The target was phage tail protein E.

Target sequence: MKISLINAIEKDGQTINELTLNLKGLTGNDLTKAESDARAMGDTSPDPLFSAKGLTVIAAKAAGMIPDDILGLSAPDFLQVKAVVSIFLYGWLLPAKTQSEIYGEQS

Starting minibinder: SLPPMQPGFMRFNVEFRDKKGRTLRLLAARLNADGSVTPYTARIVDGVEIDPKLETMSMREFLDYIFSN

Backbone model:
Amino acid sequence: MKISLINAIEKDGQTINELTLNLKGLTGNDLTKAESDARAMGDTSPDPLFSAKGLTVIAAKAAGMIPDDILGLSAPDFLQVKAVVSIFLYGWLLPAKTQSEIYGEQS
Amino acid sequence: SLPPMQPGFMRFNVEFRDKKGRTLRLLAARLNADGSVTPYTARIVDGVEIDPKLETMSMREFLDYIFSN
Repeated sequence: MKISLINAIEKDGQTINELTLNLKGLTGNDLTKAESDARAMGDTSPDPLFSAKGLTVIAAKAAGMIPDDILGLSAPDFLQVKAVVSIFLYGWLLPAKTQSEIYGEQS
Repeated sequence: SLPPMQPGFMRFNVEFRDKKGRTLRLLAARLNADGSVTPYTARIVDGVEIDPKLETMSMREFLDYIFSN
């Protein structure tokens, strides 16, 4: 799958305006390593695989890039990439009960 | 002619291929209160978005649709 960037980035003298993600190729090893790498990057969250740093490491792996490339995205591009990875791994895993029941969108 | 963005839609710019090899773009999606998903998608033909649509589906159907390839 391809994510079109709102703001292109520069890497190794090349302009990059899209990321190609191989999410289906991710393994349990990739996720376990991403947890460790997030901790090494200073993540203190109770669950690094739900954290911005953990999702950054996973996105970088799926894109064949390094975490700094994902951190270098503009804010809207970073949020888009993070959302795609989170949806792939966990679906739309949110505490939907609180939000959904407050707004009354359930039929 | 296109539906306006409804509250709760997240914006995307994700190109994917369906099981028939057609190129599509996810433009937005909403997680509904019942756990279903309403994606806003278009087909890409010669770099042009055509036939944009909203279609509510289960989370499993959405994941299979977006990540089939």

All structures and rankings here are computed predictions, and none has been confirmed by experiment.

## Mutant 1: L63K

L63K ranked higher than the starting design and became the current lead. In the binder's helix, Leu63 had rested against target Ile87 and Gly91. Lys63 instead lay against target Phe88 and hydrogen-bonded to its backbone, while binder Phe62 gained contact with Ile87. Lysine may have suited this end of the target helix by offering both a hydrocarbon stem and a hydrogen-bond donor.

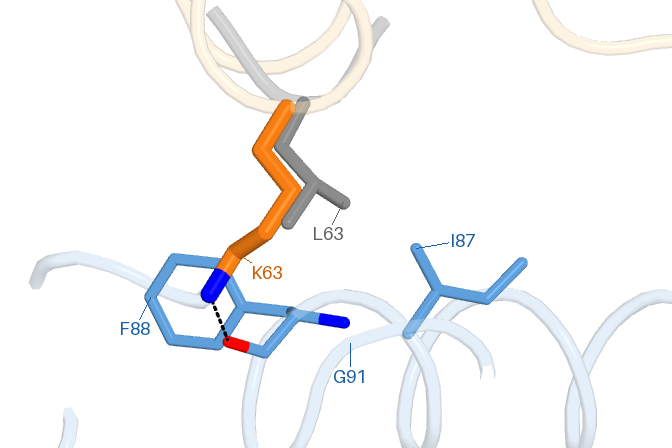
L63K beside target Ile87, Phe88 and Gly91, with the old side chain gray, the new one orange and target residues blue. The close-ups each come from a single predicted structure, whose polar contacts are dashed; some don't hold up in repeat predictions, and the text doesn't count them.

## Mutant 2: F12Y/R30M

F12Y/R30M ranked far lower than the current lead, and the binder could not be placed reliably. Its loop residue Phe12 had covered target Ala83 and Val84, whereas Arg30, in its second strand, had only grazed target Trp92. A hydroxyl may fit poorly on that nonpolar patch, but neither mutation was tested alone.

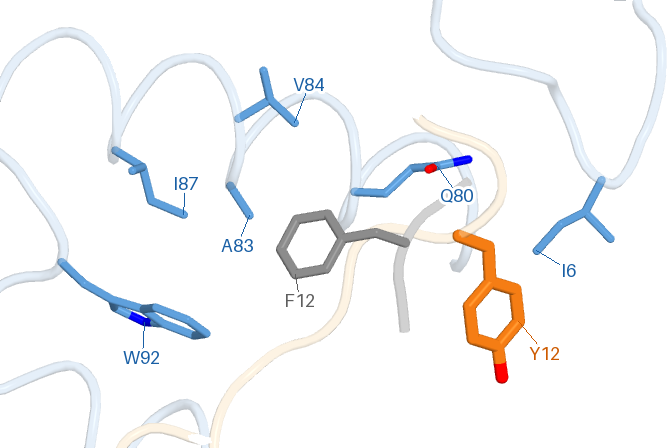
F12Y laid onto the earlier pose, near target Gln80, Ala83, Val84 and Ile87.

## Mutant 3: Q6L

Q6L left the ranking about level and was not kept. Neither glutamine nor leucine at this binder loop position held a steady contact with the target. Binder Lys63 lost its packing against target Phe88 at no evident cost.

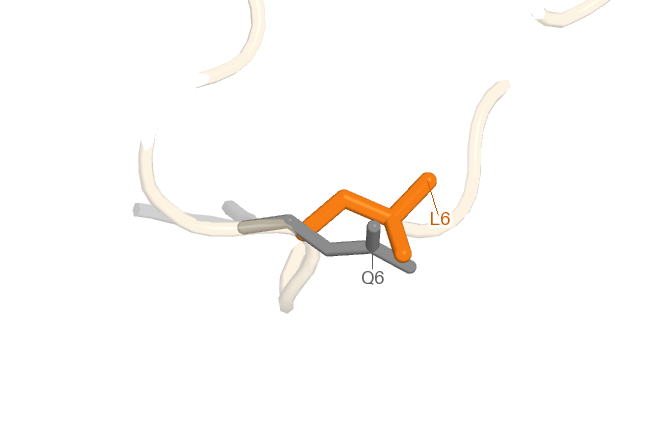
Q6L, with no target residue close enough to draw.

## Mutant 4: A42V

With A42V, the design ranked lower. Neither residue at this position in the binder's third strand engaged the target, yet the pose shifted. The bulkier valine may have acted indirectly, through the binder's own packing.

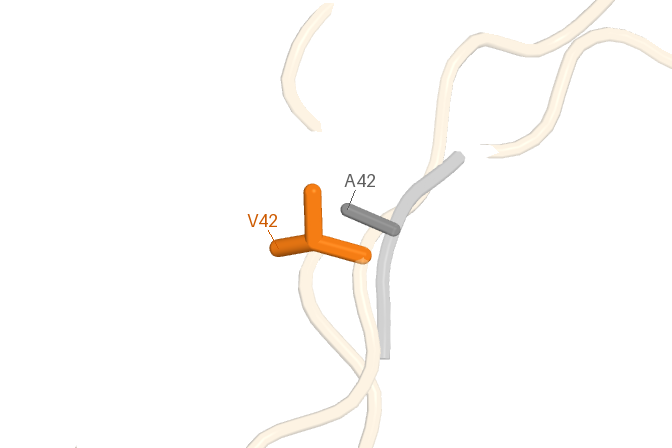
A42V, with no target residue nearby.

## Mutant 5: M5E/F9Y/Y65D/S68A

M5E/F9Y/Y65D/S68A ranked higher, and all four mutations were carried forward. Binder loop positions 5 and 9 and helix position 65 had no stable target contacts before or after. Ala68 kept the backbone hydrogen bond that Ser68 had made with target Lys24, and binder Lys63 gained contact with target Gly91. No single mutation could be credited.

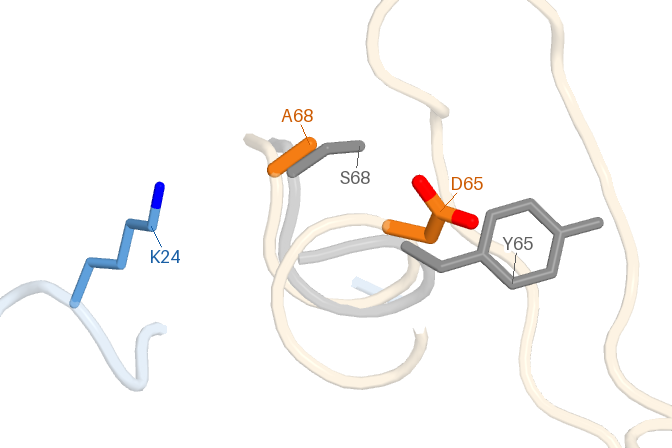
S68A and Y65D, with target Lys24.

## Mutant 6: M10L/R11M/E15W/I66V

The combination M10L/R11M/E15W/I66V ranked far lower and gave no dependable pose. In the binder's loop, Met10 had contacted target Ala83 and Trp92, and Arg11 had brushed Gln80. Binder Glu15 had paired backbone to backbone with target strand residue Lys2, and helix residue Ile66 had just reached target Met1. Disturbed loop packing or strand pairing could each have been responsible.

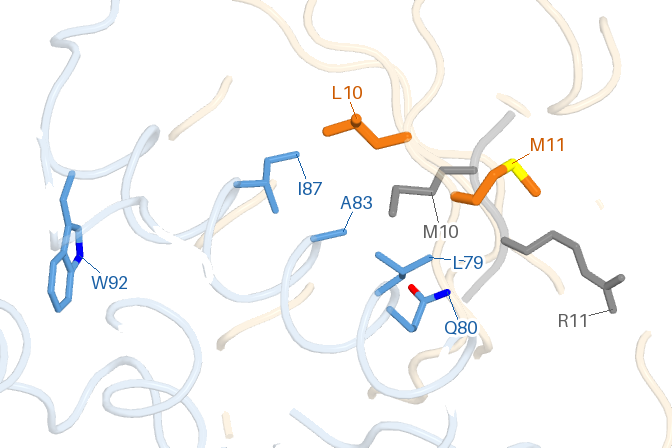
M10L and R11M, with target Leu79, Gln80, Ala83, Ile87 and Trp92.

## Mutant 7: L2P

L2P ranked higher and joined the current lead. Near the binder's N-terminus, neither Leu2 nor Pro2 made a lasting target contact. Proline restricts a loop's backbone, but the contacts did not explain the gain.

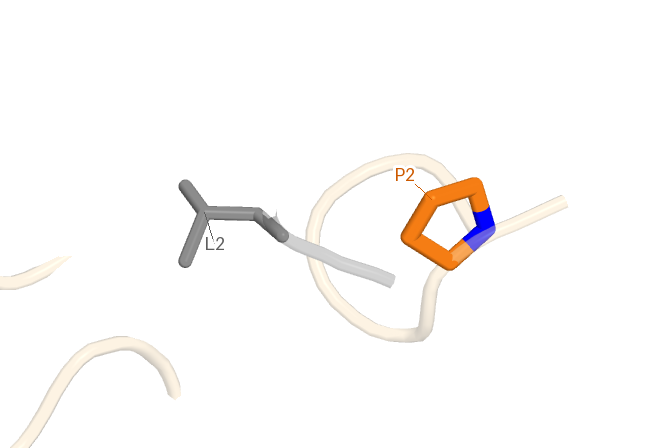
L2P, with the old binder laid onto the new pose and no target residue nearby.

## Mutant 8: R11Y

On its own, R11Y ranked far lower. Tyrosine at this binder loop position only skimmed target Gln80, as arginine had. The contacts left the large drop unexplained.

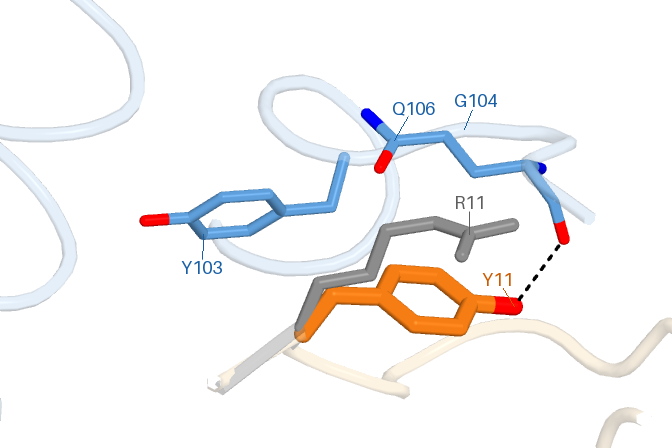
R11Y, with the old binder laid onto the new pose, near target Tyr103, Gly104 and Gln106.

## Mutant 9: F12R/V14L/L31S/I66A

F12R/V14L/L31S/I66A ranked far lower, and its placement was uncertain. Binder Phe12 had met target Ala83 and Val84, Val14 had met Met1, and Leu31 had met Trp92, while Ile66 had lain at the edge of Met1. Putting charged arginine and small, polar serine at nonpolar contacts plausibly hurt, although the four effects could not be separated.

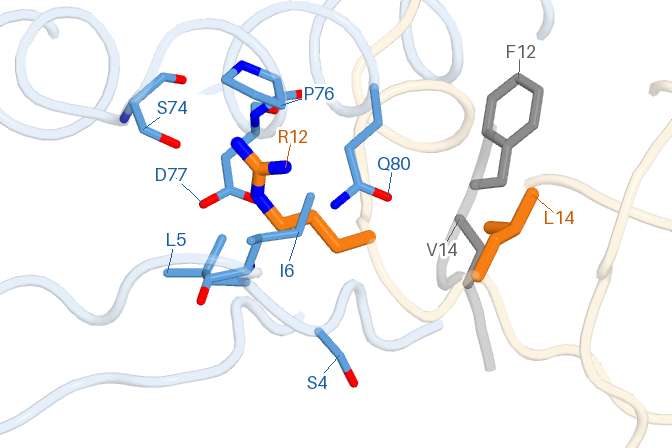
F12R and V14L laid onto the earlier pose, near target Ser4, Ile6, Asp77 and Gln80.

## Mutant 10: F62V

F62V sent the design far lower in the ranking. Phe62, in the binder's helix, had pressed against target Ile87, which valine scarcely reached. The pose shifted, and binder Met10, Ala29 and Leu31 all lost target Trp92. New contacts, from binder Lys63 to Trp92 and between the backbones of binder Asn69 and target Met1, did not compensate. The large ring probably supported the wider interface.

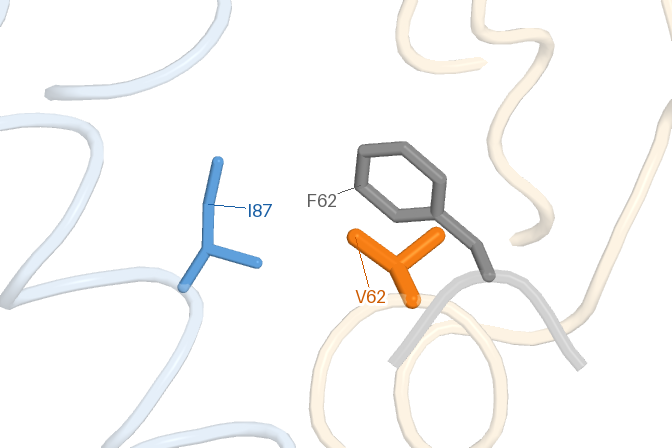
F62V beside target Ile87.

## Mutant 11: V14Y

V14Y ranked far lower, with no trustworthy arrangement of the complex. Val14, in the binder's first strand, had sat against target Met1, between binder residues that hydrogen-bonded to the target strand. Tyrosine was perhaps too large for that space.

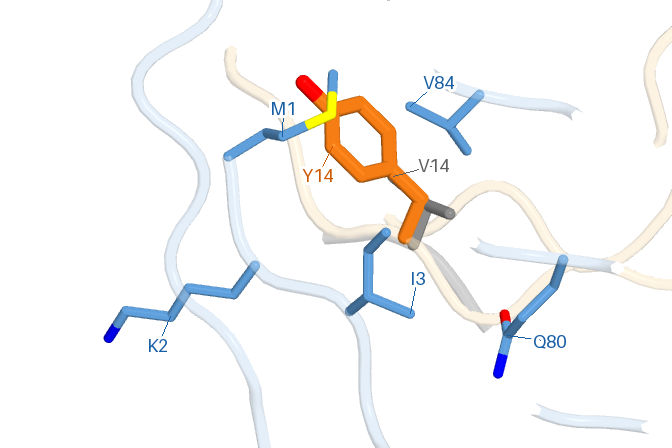
V14Y laid onto the earlier pose, near target Met1, Lys2, Ile3, Gln80 and Val84.

## Mutant 12: V14D/D34L

The pair V14D/D34L ranked far lower and left the pose unresolved. Binder loop residue Asp34 had made no steady target contact, so the likelier cause was the charge replacing Val14 beside nonpolar target Met1. Together with V14Y, this suggested a need for a compact hydrophobic residue, though D34L may have contributed.

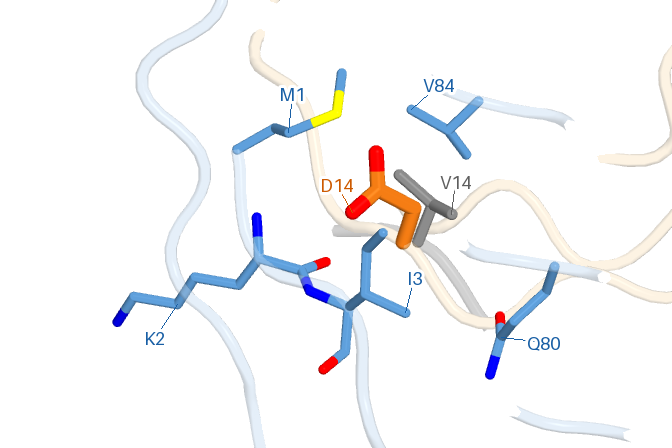
V14D laid onto the earlier pose, near target Met1, Lys2, Ile3, Gln80 and Val84.

## Mutant 13: M10R/R11L/N13D/V37L

M10R/R11L/N13D/V37L ranked far lower, and no reliable pose emerged. Binder Met10 and third-strand Val37 had both contacted target Trp92. Binder Asn13 had formed backbone hydrogen bonds with target Ser4 and Gln80, and Arg11 had lightly touched Gln80. New charges at positions 10 and 13 might have upset these contacts, but the loss of Arg11 was also suspect.

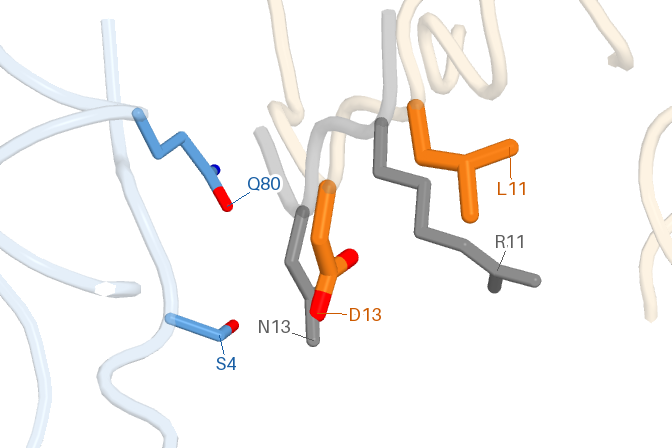
N13D and R11L, with target Ser4 and Gln80.

## Mutant 14: R60K

R60K ranked lower than the current lead. The mutation preserved a positive charge in the binder's helix, and neither side chain consistently reached the target, so the contacts offered no explanation.

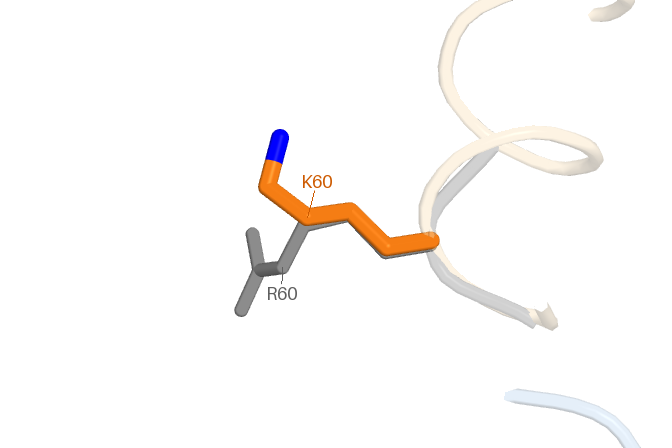
R60K, with no target residue within drawing range.

## Mutant 15: L24M/I66L

L24M/I66L ranked higher and became the current lead. In the binder's helix, Leu66 settled against target Met1, which Ile66 had only grazed, while second-strand position 24 stayed out of steady contact. Binder Met10 gained target Leu79, and Lys63 lost its hydrogen bond to target Phe88, so that bond appeared dispensable. Leucine's different branching may have improved the fit, but I66L was not tested alone.

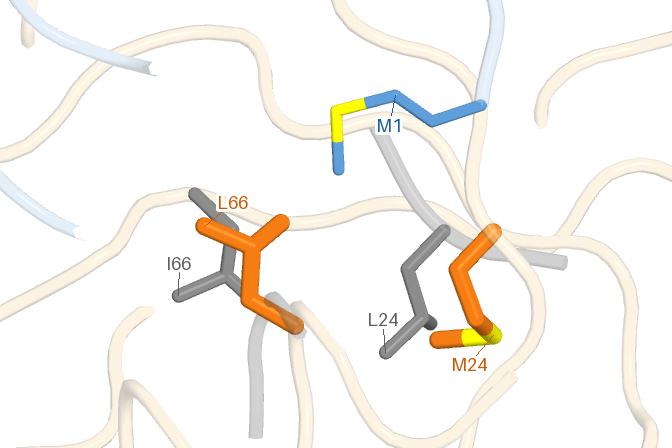
I66L and L24M, with target Met1.

## Mutant 16: R30K/L31V/V37I/F67V

With R30K/L31V/V37I/F67V, the design ranked far lower. Binder Phe67 had spanned target Met1, Leu23, Val84, Ile87 and Phe88, with a backbone hydrogen bond to Lys24. Val67 only leaned on Lys24 and Phe88. In the binder's strands, position 30 lost its slight touch on target Trp92, position 31 lost Trp92 and Leu94, and position 37 moved from Trp92 to Ile87.

In the shifted pose, binder Met10 and Ala29 also left Trp92, and Met10 left Leu79. Binder Met59 gained target Ile87, and Lys63 gained Phe88 and Trp92. Shrinking positions 31 and 67 probably cost more packing than these contacts restored, though neither change was isolated.

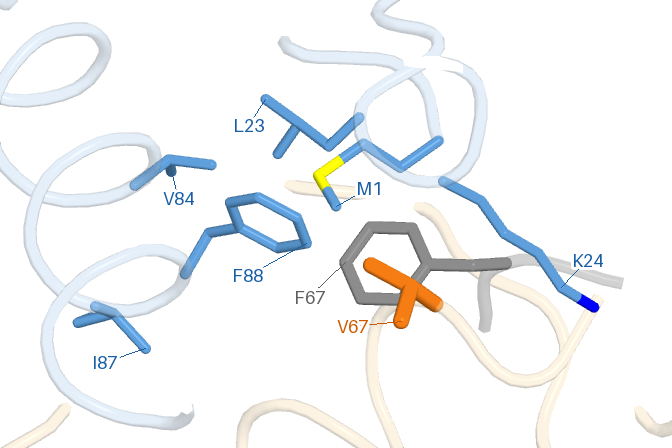
F67V among target Met1, Leu23, Lys24, Val84, Ile87 and Phe88.

## Final design

Mutant 15 was the best overall and ranked far higher than the start. It carried L2P/M5E/F9Y/L24M/L63K/Y65D/I66L/S68A, and its interface was predicted with confidence.

Final sequence: SPPPEQPGYMRFNVEFRDKKGRTMRLLAARLNADGSVTPYTARIVDGVEIDPKLETMSMREFKDDLFAN

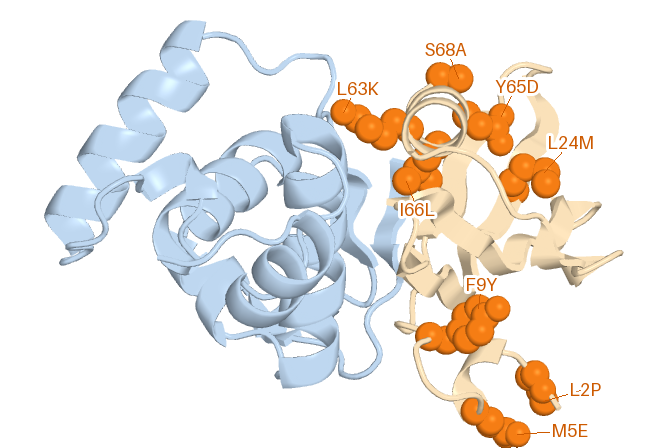
The final complex, with the target pale blue, the binder pale orange and side chains that differ from the start as orange spheres.

## What the predictions favored

The predictions favored a broad hydrophobic face against the target helix, with binder Phe12 at Ala83 and Val84, Phe62 at Ile87, and Phe67 bridging that helix to Met1 and Leu23. Binder Met10, Ala29, Leu31, Val37 and Met59 supplied nonpolar side chains around target Trp92.

Along the target's N-terminal strand, the favored design paired the backbones of binder Asn13 and Glu15 with Ser4 and Lys2, and set compact Val14, Phe16 and Leu66 against Met1. Lysine was preferred to leucine at binder position 63, and alanine sufficed for the backbone bond at 68.

The clearest things to avoid were shrinking binder Phe62 to valine and placing tyrosine at 11 or 14. Combined mutants also argued, less directly, against polar or charged groups at 10, 12, 14 and 31, and against smaller side chains at 31 and 67.